Side-chain swaps in a minibinder against a DUF6924 domain

Target, a DUF6924 domain-containing protein from Actinomycetes: MNRIPSHDFPLAIRTDFSDDEAWDAFVAAMDEPDGGDDSVADVELFDDPAYRDLTSDELMQLLPEDYEDSFFVVVDGPALASPELPVLIVDLLHEPGRSFRVTAAELPEIEANLSISNMDFFDYADSVEEDGVFRGFPERGDASRALRGAGD

Starting binder, 89 residues: MKEERLARRLEFLERYNRDFMRAVLEALEEGDDPGPRYLSSDDQEERFLRKVERLFKKFGLEEGLPEYRRYVEEQFRPFRREREEKRRR

Modelled complex:
Amino acid sequence: MNRIPSHDFPLAIRTDFSDDEAWDAFVAAMDEPDGGDDSVADVELFDDPAYRDLTSDELMQLLPEDYEDSFFVVVDGPALASPELPVLIVDLLHEPGRSFRVTAAELPEIEANLSISNMDFFDYADSVEEDGVFRGFPERGDASRALRGAGD
Amino acid sequence: MKEERLARRLEFLERYNRDFMRAVLEALEEGDDPGPRYLSSDDQEERFLRKVERLFKKFGLEEGLPEYRRYVEEQFRPFRREREEKRRR
């Protein structure tokens, strides 16, 4: 198994190839819609069947040696089986190999804040819902509004 | 247009950067510890600039990067000054 080539952005690695329509939905979710929300996840999508069914631990061993980001993303069967597209986020910095799921809708915020070190991996991982999926911080109403400024 | 797309992504990141700065200063004002890497480290600034550099490269607009870096420095300089002032209280 060859190492994944070097990339400039965090990798989002596909491991389930059973549903191309679901994958296309994820790709569309990562693309900025014309005139829509300016929030996008800056990830490099890696769609190579050679990595089918690999675990996050196996993928960690295949990251390029010069990989600088503190995390990577796995787009696996559970992610593609749900309309929320709950992808797996894998830590490389604080607790290497620790993971949690995040909906495609929340991924842009997580990617941005982890990439620029505003937040740490465990801030999100410790705030997942009972099913292991991060859908926002528990106080998202008033707390989210305060964090993003008035009128959000 | 690639210039407009880059500008929107930079504006998006700048919002998070301002929210981060605000949260750190508010924690210090309240006597809370925002964490050791945020009290004396330039790591967050370096990570922000690295992300910005990657975006300029992605859009092929590297000629504008030096001026943008100076703009960002003007955001971080007063933050660093105020952070140090609040730490000493």

The binder's first two helices and their connecting loop face a largely acidic site. It includes target Asp38 to Asp42, a helical stretch around Ala112 and Ile116, the loop from Ser117 to Asp120, and Asp8, Phe9, Glu68 and Asp69.

All structures and outcomes here are computed predictions, not laboratory measurements. Each mutant is compared with the parent sequence, the best design so far.

Binder Tyr16 touches target Glu109, Ala112 and Asn113, with a backbone hydrogen bond to Asn118. How does Tyr16 to Leu compare with the parent in predicted affinity?

Result: It outperforms the parent and replaces it. Leu keeps Asn113 and the backbone bond, while binder Tyr38 reaches target Leu147 and binder Lys58 pairs with target Asp42. The smaller side chain may let the binder settle better.

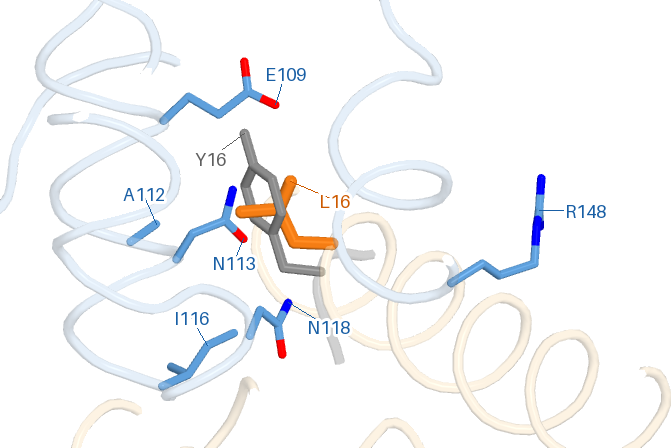
Tyr16 to Leu, old side chain gray and new orange, with target residues including Asn113 and Asn118 in blue. Here and below, any dashes link polar atoms that lie close in one sampled model; only those that persist from model to model count as bonds in the text.

Binder Arg37 touches target Phe122, pairs with Asp123 and hydrogen-bonds to Ala146's backbone. True or false: Arg37 to Glu is predicted to favor binding.

Result: False; it is predicted to disfavor binding. Glu loses those contacts and sits near target Asp120, where like charges probably repel.

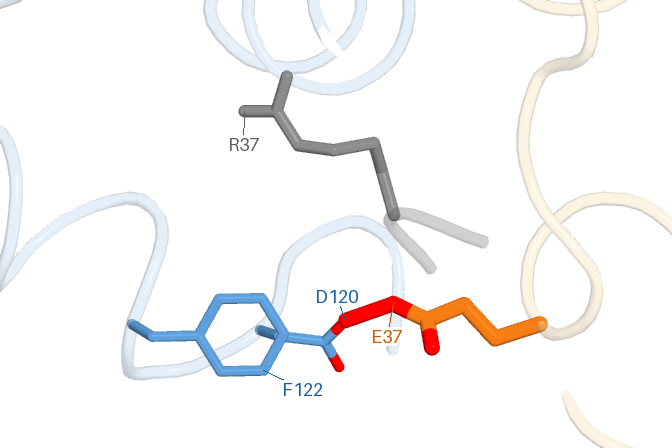
Arg37 to Glu with target Asp120 and Phe122, the old binder overlaid on the new pose.

Binder Tyr38 rests against target Leu147. Would Tyr38 to Trp be a stronger or weaker candidate?

Result: Neither; it seems equivalent in the model. Trp finds no steady partner, suggesting that the Leu147 contact contributes little in this parent.

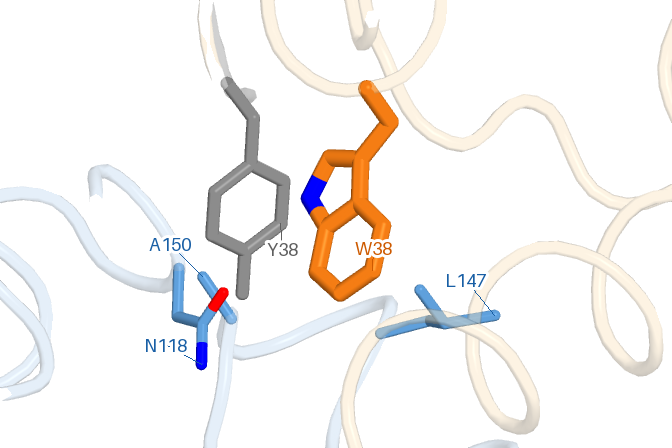
Tyr38 to Trp with target Asn118, Leu147 and Ala150, the old binder overlaid on the new pose.

Binder Phe12 touches target Ala112. Evaluate Phe12 to Tyr: better binder, worse binder, or equivalent?

Result: Equivalent, by prediction. Tyr touches target Asp38 instead, and binder Leu16 reaches target Ile116. The position apparently has room for a hydroxyl without profiting from it.

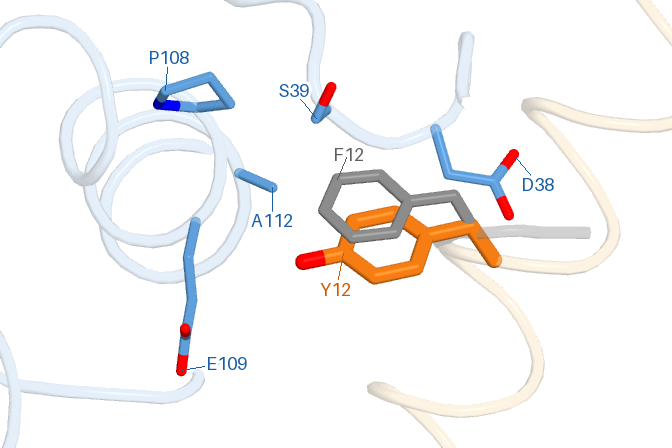
Phe12 to Tyr with target residues including Asp38 and Ala112.

Binder Glu11 and Ala27 have no steady target contacts. How does a mutant combining Glu11 to Arg and Ala27 to Arg compare in predicted affinity?

Result: It outperforms the parent, and both swaps carry forward. The pose shifts, with Arg11 forming a salt bridge to target Asp38 and Arg27 lying against target Arg148. Added positive charge plausibly suits this acidic target, but neither swap can be credited alone.

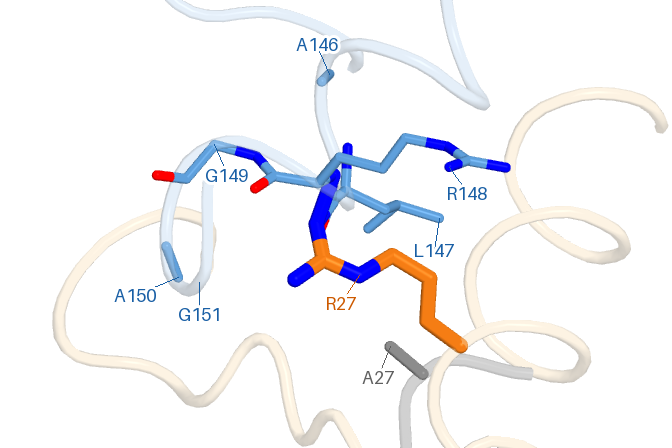
Ala27 to Arg with target Ala146 through Gly151.

Binder Arg54 forms salt bridges with target Glu68 and Asp69, touches Phe9 and hydrogen-bonds to Asp8's backbone. True or false: Arg54 to Lys would favor binding.

Result: False; predicted binding is about the same. Lys keeps Asp8 and Phe9 but loses the salt bridges, which therefore seem dispensable.

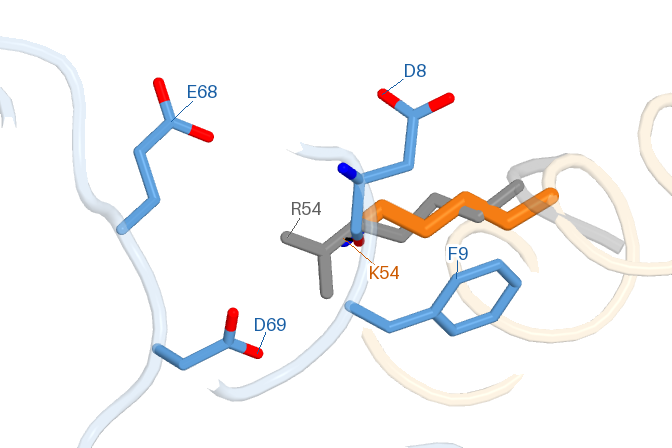
Arg54 to Lys with target Asp8, Phe9, Glu68 and Asp69.

Binder Arg50 pairs with target Glu68. Would Arg50 to Trp make a stronger or weaker candidate?

Result: Neither; the prediction is similar. In a shifted pose, Trp lies against target Glu68 and Asp69, and binder Arg54 loses Glu68. The broad ring may compensate for the lost charge pairing.

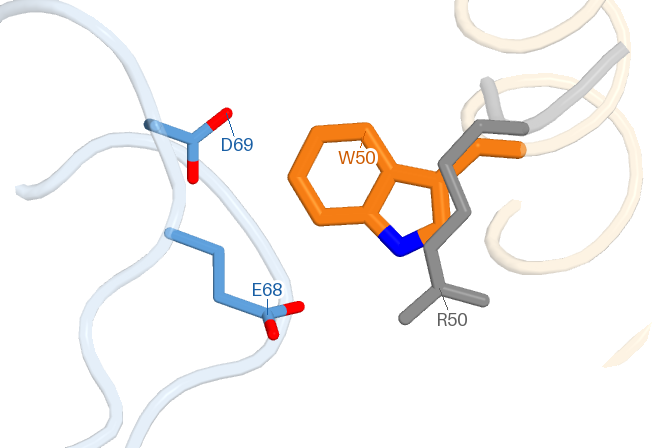
Arg50 to Trp with target Glu68 and Asp69.

Binder Asp33, in the loop, has no steady target contact. Evaluate Asp33 to Pro: better, worse, or equivalent?

Result: A better predicted binder, and the new parent. Pro makes no steady contact either, but the pose shifts and binder Arg27 hydrogen-bonds to the backbone of target Ser144 and Arg145. Pro may stiffen the loop helpfully, and removing a negative charge could also matter.

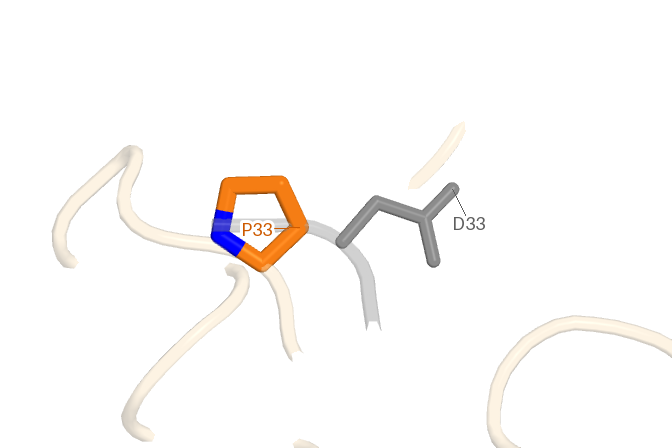
Asp33 to Pro, the old binder overlaid on the new pose, with no target residue close enough to draw.

Binder Asn17 grazes target Asn118, while binder Lys51 touches target Ile116 and pairs with Asp42 and Glu111. How does Asn17 to Gln together with Lys51 to Arg compare in predicted affinity?

Result: It falls far short of the parent. Gln hydrogen-bonds to Asn118, and Arg keeps the salt bridges while adding target Phe9 and Ser115. Elsewhere, binder Arg27 and Gly35 lose hydrogen bonds to target Arg145 and Leu147, respectively. The local contacts do not explain the drop, and neither swap can be singled out.

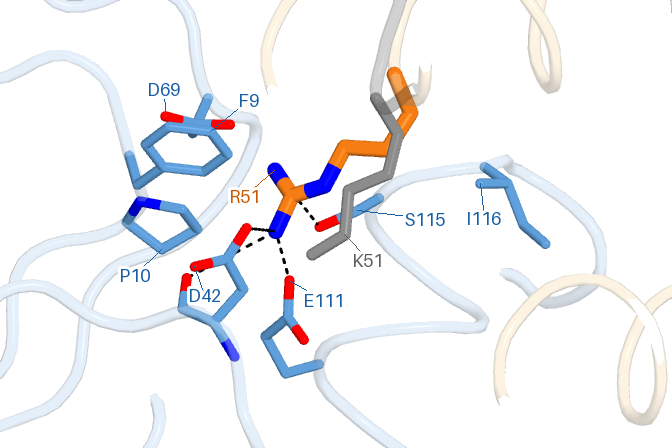
Lys51 to Arg with target residues including Asp42, Glu111, Ser115 and Ile116.

Binder Phe48 leans on target Ile116. True or false: Phe48 to Tyr would favor binding.

Result: False; modelled binding is essentially unchanged. Tyr keeps the contact, so either ring seems to serve against this hydrophobic side chain.

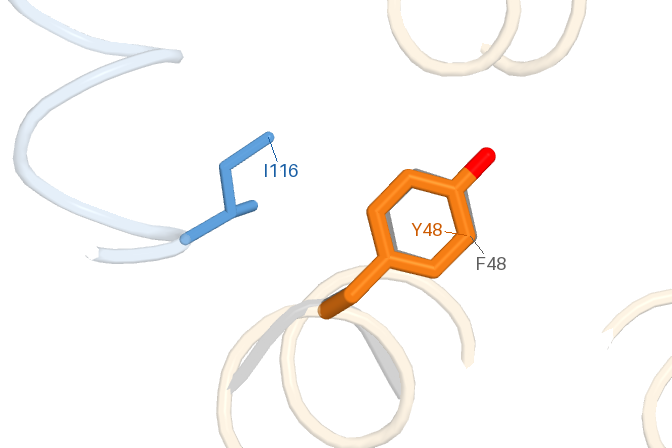
Phe48 to Tyr with target Ile116.

Binder Arg9 forms a salt bridge with target Asp42 and hydrogen-bonds to Val40's backbone. Would Arg9 to Phe be stronger or weaker?

Result: Much weaker, the model suggests. Phe has no steady contact, the pose shifts, and binder Phe12 loses target Asp38 and Ala112. Arg9 probably anchors this end of the helix through polar bonds that Phe cannot supply.

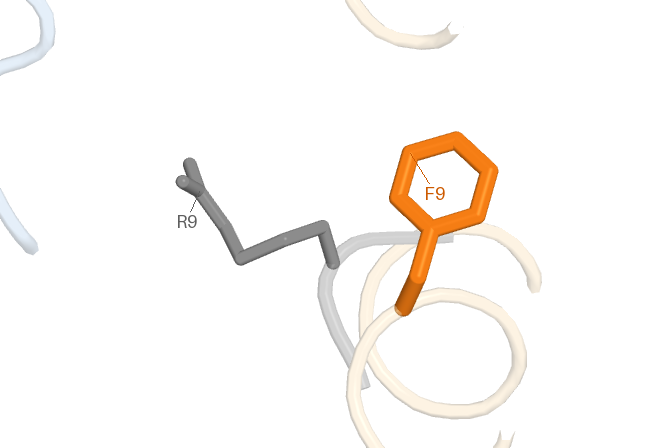
Arg9 to Phe, the old binder overlaid on the new pose, with no target residue close enough to draw.

Binder Phe12 now lies among target Asp38, Ser39, Pro108, Glu109 and Ala112. Evaluate Phe12 to Gln: better, worse, or equivalent?

Result: Equivalent in the prediction. Gln keeps Ser39 and hydrogen-bonds to the backbone of target Val40 and Pro108. Polar bonds apparently can substitute for ring packing here.

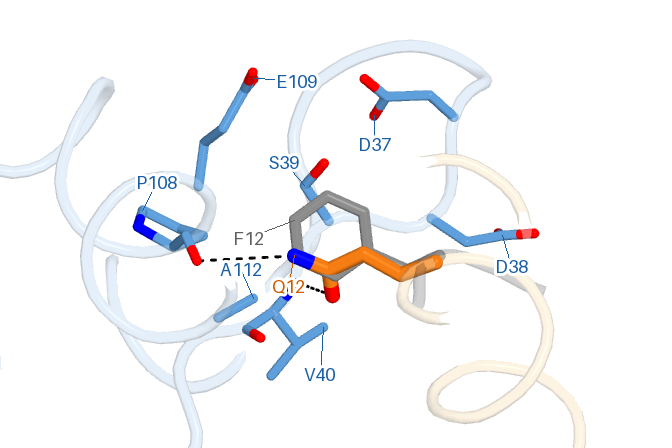
Phe12 to Gln with target residues including Ser39, Val40 and Pro108.

Binder Leu13 only brushes target Ala112 and Ile116. How does Leu13 to Phe compare in predicted affinity?

Result: It falls short of the parent. Phe presses against both, but the pose shifts and binder Arg11 loses its salt bridge to target Asp38. The larger ring may push its neighbors out of place.

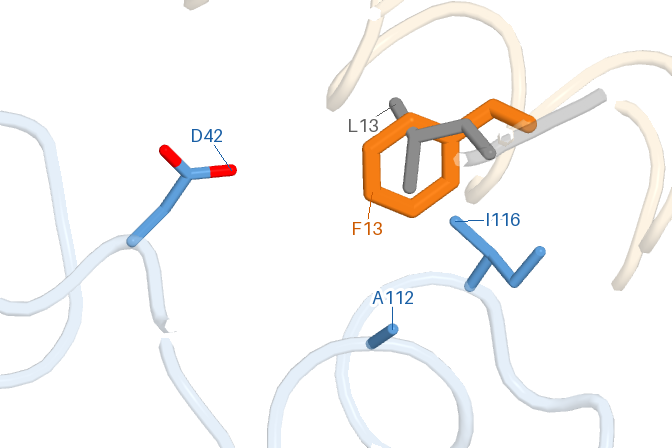
Leu13 to Phe with target Asp42, Ala112 and Ile116.

Binder Lys51 still touches target Ile116 and pairs with Asp42 and Glu111. True or false: Lys51 to Asn would favor binding.

Result: False; it is predicted to disfavor binding greatly. Asn keeps Ile116 and hydrogen-bonds to target Ser115's backbone, but the salt bridges vanish and the pose shifts. Lost charge and reach probably contribute, although the earlier double mutant shows that keeping them is no guarantee.

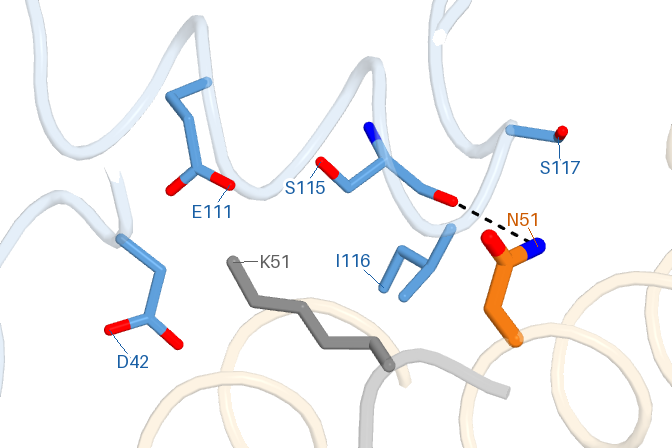
Lys51 to Asn with target residues including Asp42, Glu111 and Ser115.

Binder Val24 makes only glancing contact with target Leu147. Would Val24 to Gln be stronger or weaker?

Result: Weaker, by prediction. Gln has no steady contact, the pose shifts, and binder Arg27 loses its bonds to target Ser144 and Arg145. A compact nonpolar residue may help seat this target segment.

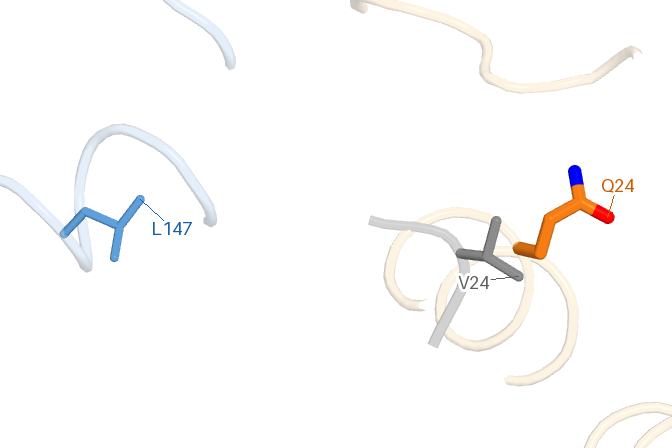
Val24 to Gln with target Leu147.

Binder Phe20 touches target Asn118, and binder Lys51 contacts target Asp42, Glu111 and Ile116. Evaluate Phe20 to Leu combined with Lys51 to Tyr: better, worse, or equivalent?

Result: A worse predicted binder. Leu keeps Asn118 and adds target Leu147, while Tyr lies against target Ser115 and Ile116 without salt bridges. Their loss may contribute, but the swaps' effects cannot be separated.

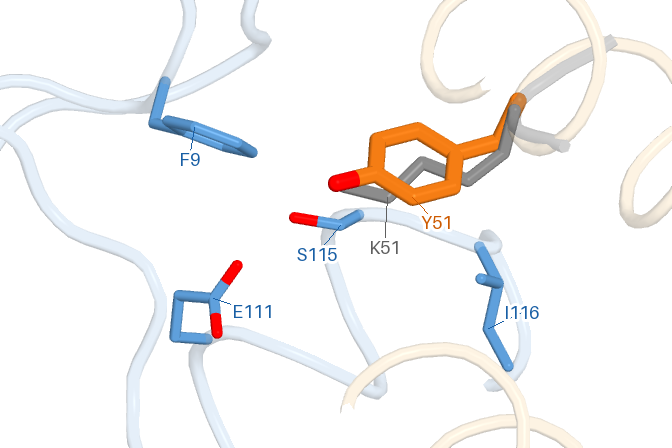
Lys51 to Tyr with target Phe9, Glu111, Ser115 and Ile116, the old binder overlaid on the new pose.

The best design carries Tyr16 to Leu, Glu11 to Arg, Ala27 to Arg and Asp33 to Pro. It is predicted to bind far better than the start, with a confidently modelled interface.

Final binder: MKEERLARRLRFLERLNRDFMRAVLERLEEGDPPGPRYLSSDDQEERFLRKVERLFKKFGLEEGLPEYRRYVEEQFRPFRREREEKRRR

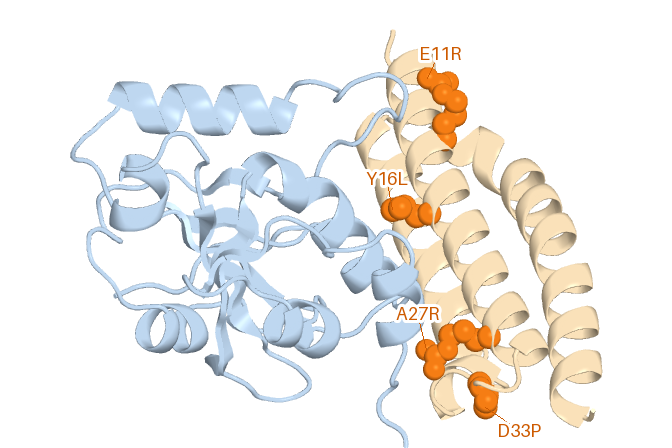
The final complex, target pale blue and binder pale orange, with side chains that differ from the start as orange spheres.

For this target, the predictions favor long, positive side chains facing its acidic patches: binder Arg9 at target Asp42, binder Lys51 between target Asp42 and Glu111, and binder Arg37 near target Asp120. They also favor arginines at binder positions 11 and 27, tested only together, Pro at 33, and modest nonpolar residues, Leu at 13 and 16 and Val at 24. Binder positions 12, 38, 48, 50 and 54 tolerate the swaps tried without gaining from them.

The predictions argue against negative charge at binder position 37, a ring at 9 or 13, and Gln at 24. Every mutant replacing Lys51 fares worse, though only Asn is tested alone. Extra contacts at a swapped position are a poor guide when others are lost across the interface.